# Nanobody interface with an Xre family transcriptional regulator

The target is a DNA-binding Xre family transcriptional regulator from Pseudonocardiaceae.

Target sequence: MQIEWRLRKVMASRDIWSATELRELLMQRVGFEISLQSVSDLVKKQPVQVKMATLQALCTTLQCTPNELFGIDTPRDVSLVEPDDAKSRDET

Starting nanobody, numbered sequentially: EVQLVESGGGLVQPGGSLRLSCTASGMTFDLEPMGWYRQAPGNQRELAATILDDGLIVYADSVKGRFTISRDKNTVYLQMNSLKPEDTAVYYCHLRILSDAGRSEAYWGQGTQVTVSS

The predicted pose of the binder on its target:
Amino acid sequence: MQIEWRLRKVMASRDIWSATELRELLMQRVGFEISLQSVSDLVKKQPVQVKMATLQALCTTLQCTPNELFGIDTPRDVSLVEPDDAKSRDET
Amino acid sequence: EVQLVESGGGLVQPGGSLRLSCTASGMTFDLEPMGWYRQAPGNQRELAATILDDGLIVYADSVKGRFTISRDKNTVYLQMNSLKPEDTAVYYCHLRILSDAGRSEAYWGQGTQVTVSS
């Protein structure tokens, strides 16, 4: 199953409809400096990677969780937290 | 001049269905987001469903699985099934247009009343 990037859906549900609007809110609400081109790429494309700082800024600005930005079913076989796994959903 | 004309509202029993339509005029709207907001008495206007400029569809959680939005050129439709009393509201068609400065600007229809009552 591939990860779906749902930034545009979250933006629309928060009445944010353009990359320009999102960029302004990122600066206003979090002080997160980012170029318009970079925001436009996040909005219009499926990113190959997203920095954790960018993900945090998006979640704070949009008042959402990371789970709202991704559309996947994550396999869950573990009954406990796996401390050596690098890609936990837990905040680090 | 952009104009939005809604139709299809009315009174329906719980469990019933209605189909709203909205036609935009004044320009070509193939790429602009269109959809529906609703406002119950005493509440804020909320998004019900919209189609984004790339065809991606967003539904409010409260209507997901019951409402279906679709679009044919400059006309957007909202098929509302399994209607509940809490769906009672004025439904407004909306259109979003990006300005030259990259900000969005909303255009609204006149609203059509949907009443779900036994």

All structures and binding effects here are computed, and none has been tested experimentally.

## Around the target's W17 and S18

Step 1 changes the nanobody's T to L at position 50 and G to Y at position 102, and ranks about level with the start. L50 lies against target W17 as T50 did. Y102, in CDR3, keeps the backbone hydrogen bond to target S18 and reaches L36. The added contact brings no net gain, so the starting design stays.

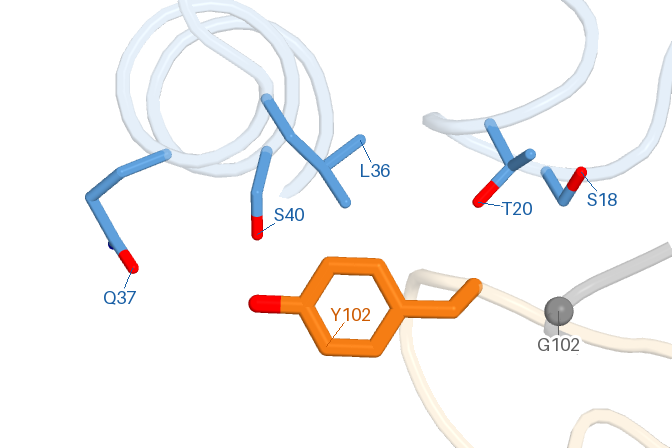
G to Y at position 102 near target S18, T20 and L36, with the old side chain gray, the new one orange and target residues blue. Each close-up shows one of several predicted models, with close polar atoms joined by dashes; only those that persist from model to model count as bonds in the text.

Step 2 substitutes P to E at position 33, G to A at 102 and S to Y at 104, and is predicted to weaken binding. P33 and S104 touched target W17, and S104 hydrogen-bonded to E21. The variant cannot be placed reliably; a charge beside the W17 ring or crowding at 104 could be responsible.

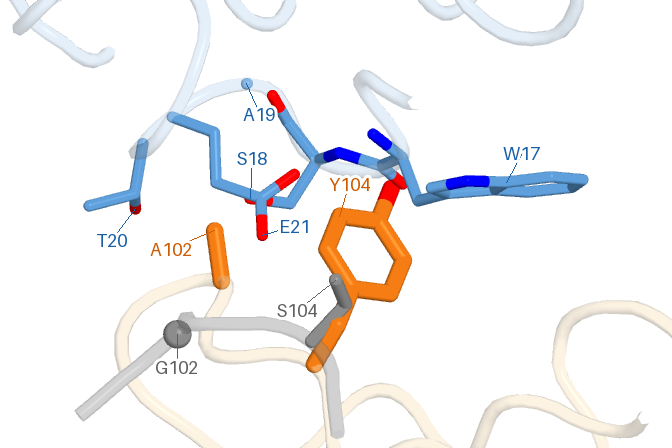
G to A at 102 and S to Y at 104, overlaid on the earlier pose near target W17, S18 and E21.

## CDR2, the target's R8 and the neighboring CDR3

In step 3, L to A at position 52, L to G at 56 and R to L at 96 rank worse. The leucines covered target R8, W17 and K9, while R96 formed a salt bridge with D15. Removing both nonpolar surface and a charge pair may explain why no dependable complex emerges.

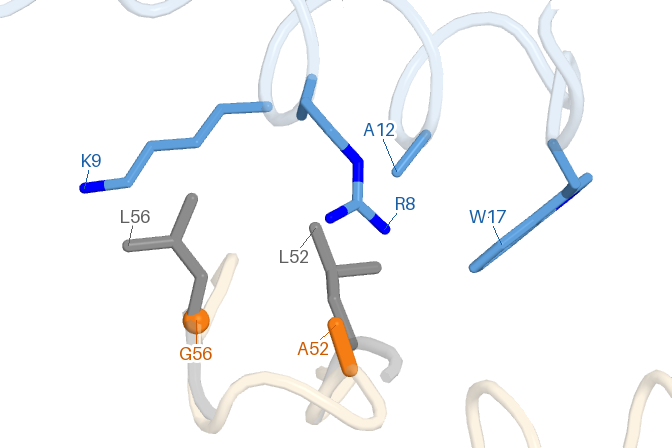
L to A at 52 and L to G at 56, overlaid on the earlier pose near target R8, K9 and W17.

Step 4 combines L to F at position 52, D to E at 54 and S to V at 104, and ranks lower. The binding arrangement becomes uncertain. Glutamate keeps the charge that paired D54 with target R8 but is longer, and valine lacks serine's hydroxyl for bonding to target E21.

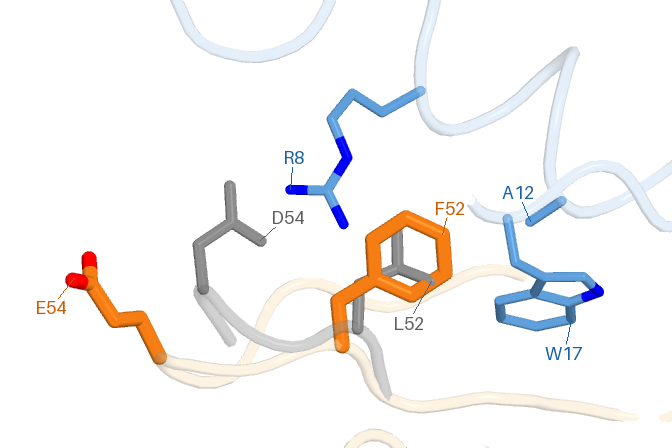
L to F at 52 and D to E at 54, overlaid on the earlier pose near target R8 and W17.

Step 5, with L to Y at position 52, D to S at 54 and R to L at 96, is predicted to be harmful. It removes the charges that paired with target R8 and D15, a plausible reason why the complex is poorly defined.

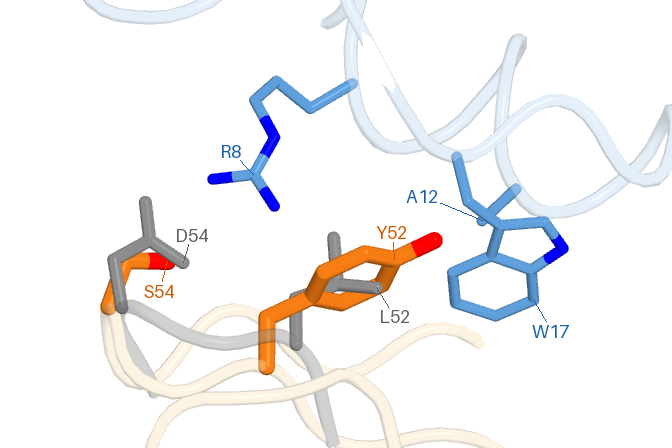
L to Y at 52 and D to S at 54, overlaid on the earlier pose near target R8 and W17.

Step 6 makes L to T at position 98 and A to S at 101, which are predicted to be harmless. Old and new residues alike only graze the target, 98 at W17 and S18 and 101 at T20. The start remains the best design so far.

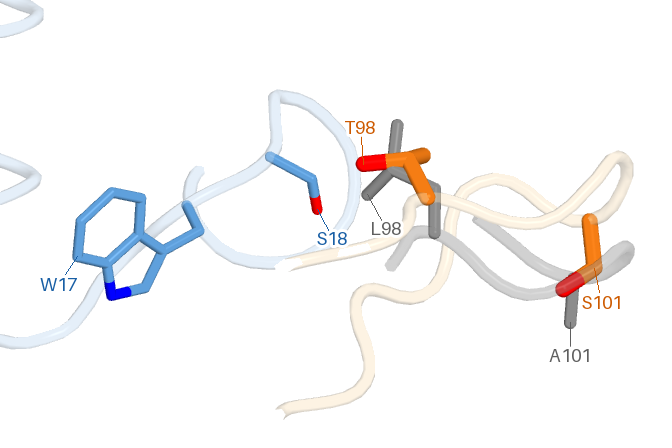
L to T at 98 and A to S at 101 near target W17 and S18.

Step 7 makes only L to F at position 52 and is predicted to strengthen binding. F52 still rests against target R8 and W17, and its flat ring probably suits the arginine and indole better. Framework residues Y37 and L47 gain contact with target A12, Y37 also settles against W17, and L56 leaves K9. This becomes the best design so far, suggesting that the companion substitutions caused the setback in step 4.

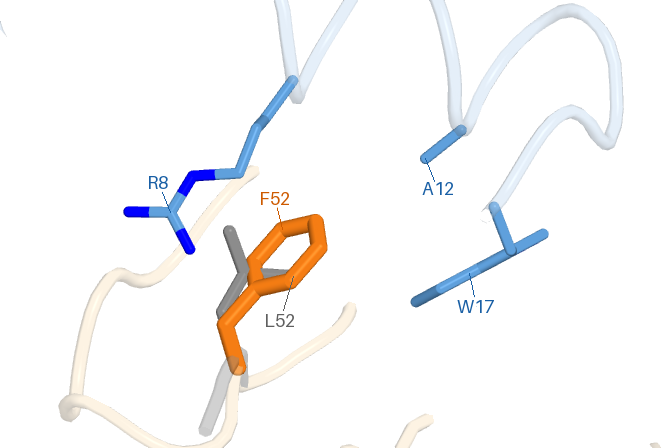
L to F at 52 near target R8, A12 and W17, with the old binder overlaid on the new pose.

In step 8, F to Y at position 52 and L to V at 56 rank worse. Y52 keeps the ring contacts and adds a hydrogen bond to the backbone of target R8, but the shorter V56 only brushes that arginine. Binder Y37 loses its bond to target A12, and binder D53 its salt bridge to K44. The new hydrogen bond apparently does not compensate.

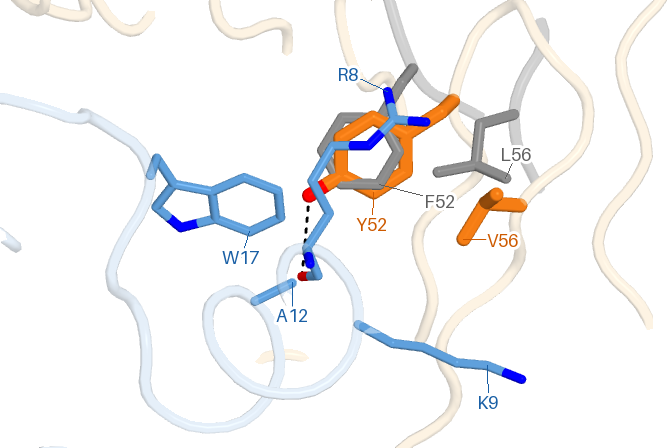
F to Y at 52 and L to V at 56 near target R8, K9 and W17.

## The T20–E24 face and the R8 side

Step 9 introduces V to I at position 58, R to F at 103 and S to T at 104, and ranks higher. I58 extends from target K9 to R8. F103 trades a salt bridge with target E24 for a broad contact across T20, E21 and E24. S104 only skimmed the target in the preceding design, whereas T104 meets W17 and hydrogen-bonds to E21. Better surface fit seems to outweigh lost polar contacts, including Y37's bonds to target A12 and W17. All three carry forward.

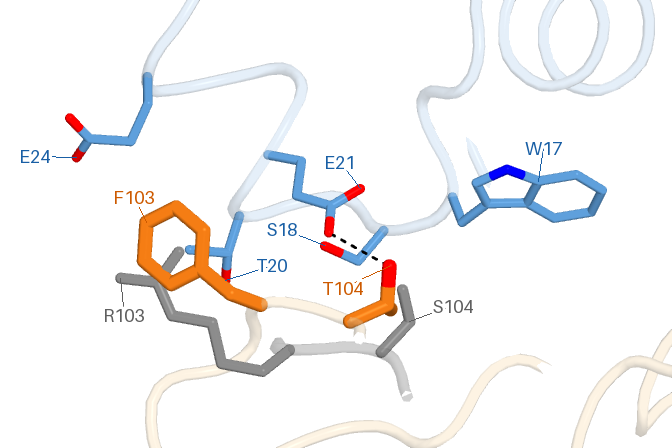
R to F at 103 and S to T at 104 near target W17, T20, E21 and E24.

Step 10 applies F to E at position 52, D to E at 54 and H to L at 94, and ranks far lower. F52 and H94 both lay against target W17, and D54 paired with R8. No trustworthy complex forms, perhaps because both rings are gone and a charge sits beside the indole.

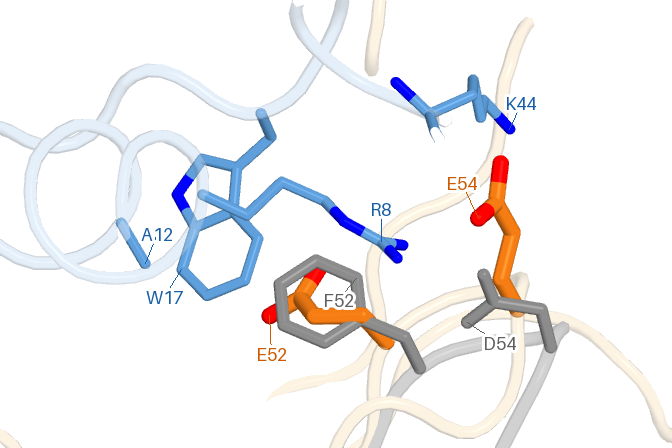
F to E at 52 and D to E at 54, overlaid on the earlier pose near target R8 and W17.

With D to K at position 54, L to G at 56 and G to T at 102, step 11 is predicted to weaken binding greatly. Its geometry is unresolved, but target R8 would face a like charge in place of its salt-bridge partner and lose its leucine cover.

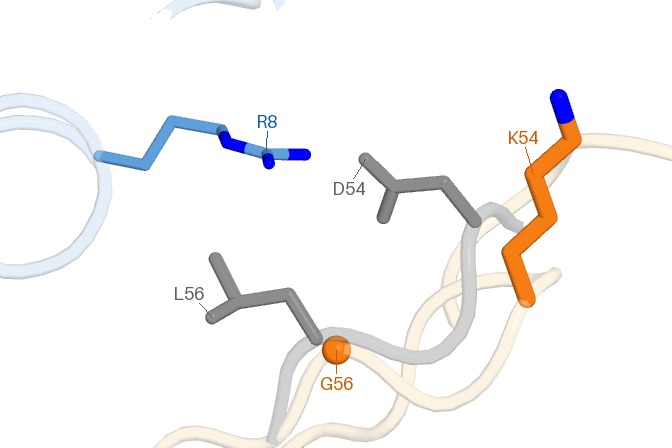
D to K at 54 and L to G at 56, overlaid on the earlier pose near target R8.

Step 12 changes P to N at position 33, Y to T at 59 and G to S at 102, and ranks much worse. Previously these residues lay against target W17, grazed K9 and bonded to S18, respectively. The variant has no reliable placement, and those contacts do not reveal why.

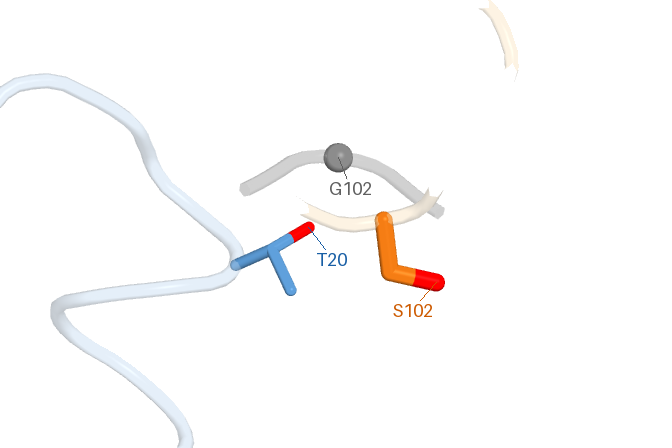
G to S at 102, overlaid on the earlier pose near target T20.

In step 13, F to D at position 52, L to N at 56 and F to V at 103 are predicted to be very harmful. The model finds no convincing complex. Nonpolar cover shrinks both at target R8 and W17 and across T20, E21 and E24, which may be the cause.

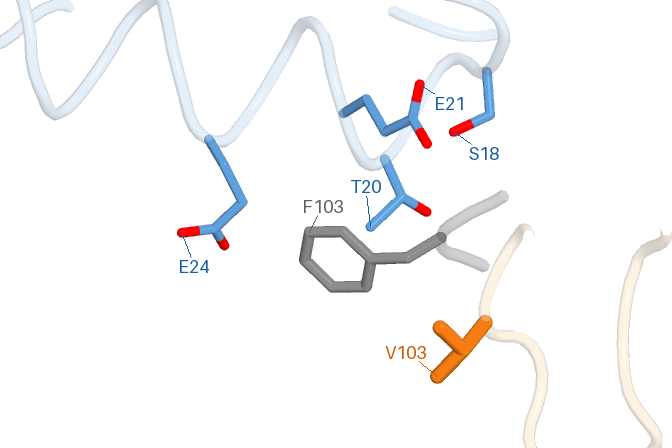
F to V at 103, overlaid on the earlier pose near target T20, E21 and E24.

## CDR1 and the residues flanking W17

Step 14 makes P to A at position 33 and A to N at 101, and ranks better. A33 keeps the contact with target W17, N101 stays marginal at T20, and binder E32 gains a salt bridge with target R8. Removing proline may let CDR1 adjust, though neither substitution is tested alone. Both are kept.

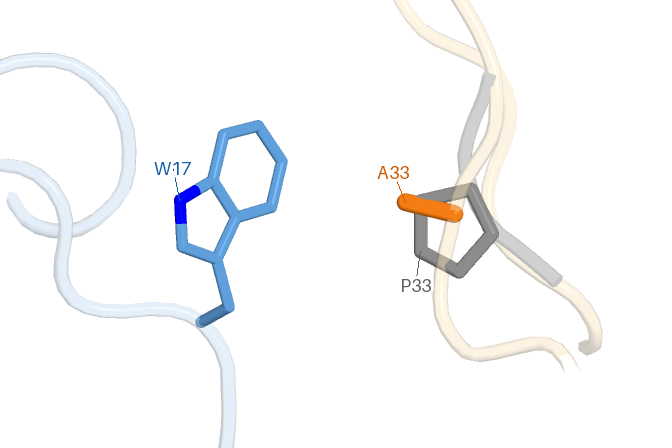
P to A at 33 near target W17.

Step 15, L to S at position 56 alone, ranks far lower. L56 rested against target R8, and with serine the complex is no longer predicted with confidence. The arginine seems to need a large nonpolar neighbor here, consistent with the setbacks involving G, V and N.

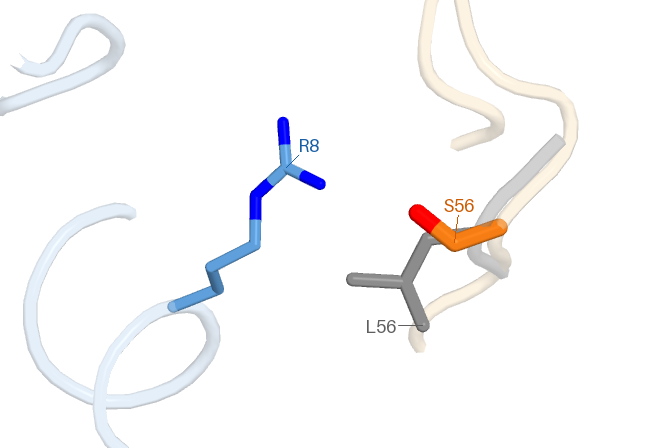
L to S at 56, overlaid on the earlier pose near target R8.

Step 16 brings L to I at position 31, E to N at 32 and D to P at 100, and is predicted to be helpful. N32 exchanges the salt bridge with target R8 for a hydrogen bond to the W17 backbone. Positions 31 and 100 have no persistent target contact before or after, but might shape their loops. This is now the best design so far.

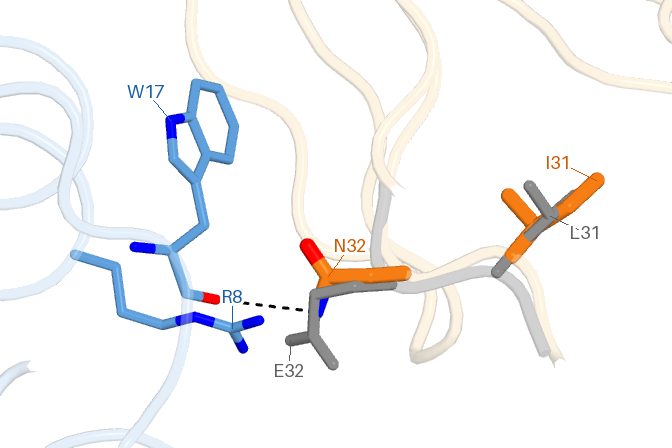
E to N at 32 and L to I at 31 near target R8 and W17.

In step 17, A to G at position 33, D to G at 53 and F to Y at 103 rank lower. G33 loses target W17, Y103 retains T20 and E21 but loses E24, and position 53 remains out of steady contact. Binder I58 also leaves target R8. Thinner contact or extra glycine flexibility could explain the decline.

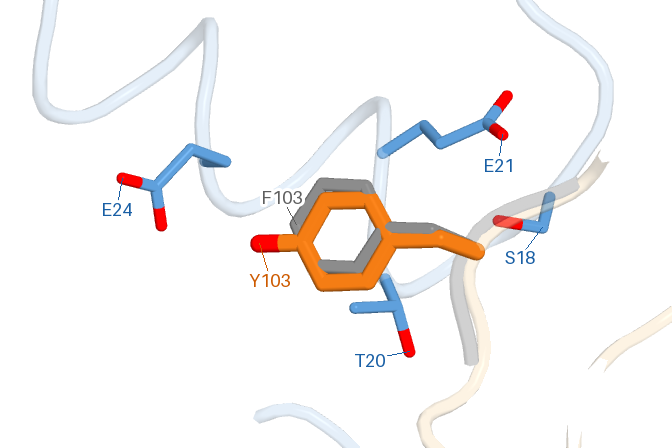
F to Y at 103 near target T20, E21 and E24.

Step 18 substitutes R to I at position 96 and T to D at 104, and is predicted to weaken binding sharply. The complex cannot be modeled dependably. Isoleucine cannot form R96's salt bridge with target D15, and aspartate would likely repel target E21, to which T104 hydrogen-bonded.

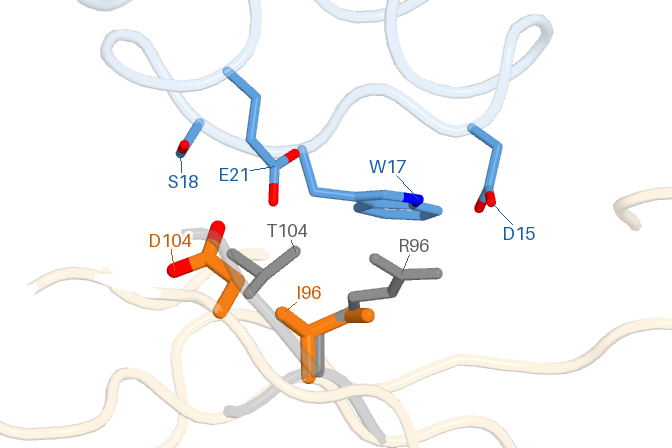
T to D at 104 and R to I at 96, overlaid on the earlier pose near target D15, W17 and E21.

## What the target wants

The overall best design, from step 16, combines steps 7, 9, 14 and 16. It ranks far higher than the start and has a confidently predicted interface.

Final nanobody: EVQLVESGGGLVQPGGSLRLSCTASGMTFDINAMGWYRQAPGNQRELAATIFDDGLIIYADSVKGRFTISRDKNTVYLQMNSLKPEDTAVYYCHLRILSPNGFTEAYWGQGTQVTVSS

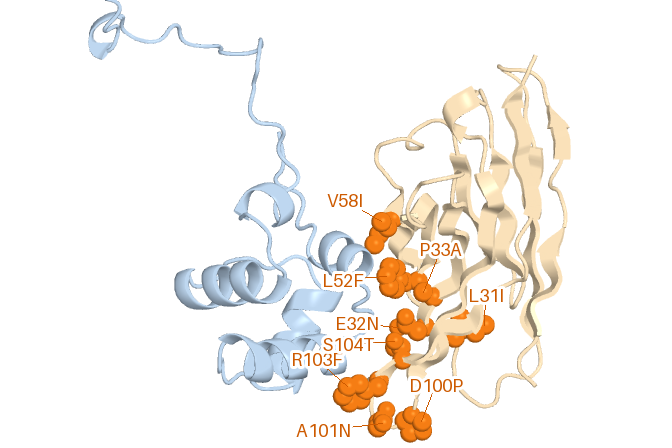
The final complex, with the target pale blue, the binder pale orange and side chains that differ from the start as orange spheres.

The predictions favor surrounding target W17 with binder A33, Y37, T50, F52, H94, R96 and T104, while N32 bonds to its backbone. At target R8 they favor an aromatic F52, nonpolar L56 and I58, and an acidic D54. Binder R96 pairs with target D15, and framework D61 with K9. Along the T20–E24 face, they favor F103 for coverage and T104 for hydrogen bonding to E21.

The predictions disfavor small or polar residues at 56, acids at 52 or 104, and loss of the charges at 54 and 96. Only F52 and L56 are supported by single substitutions; the other preferences are inferred from combined changes and modeled contacts.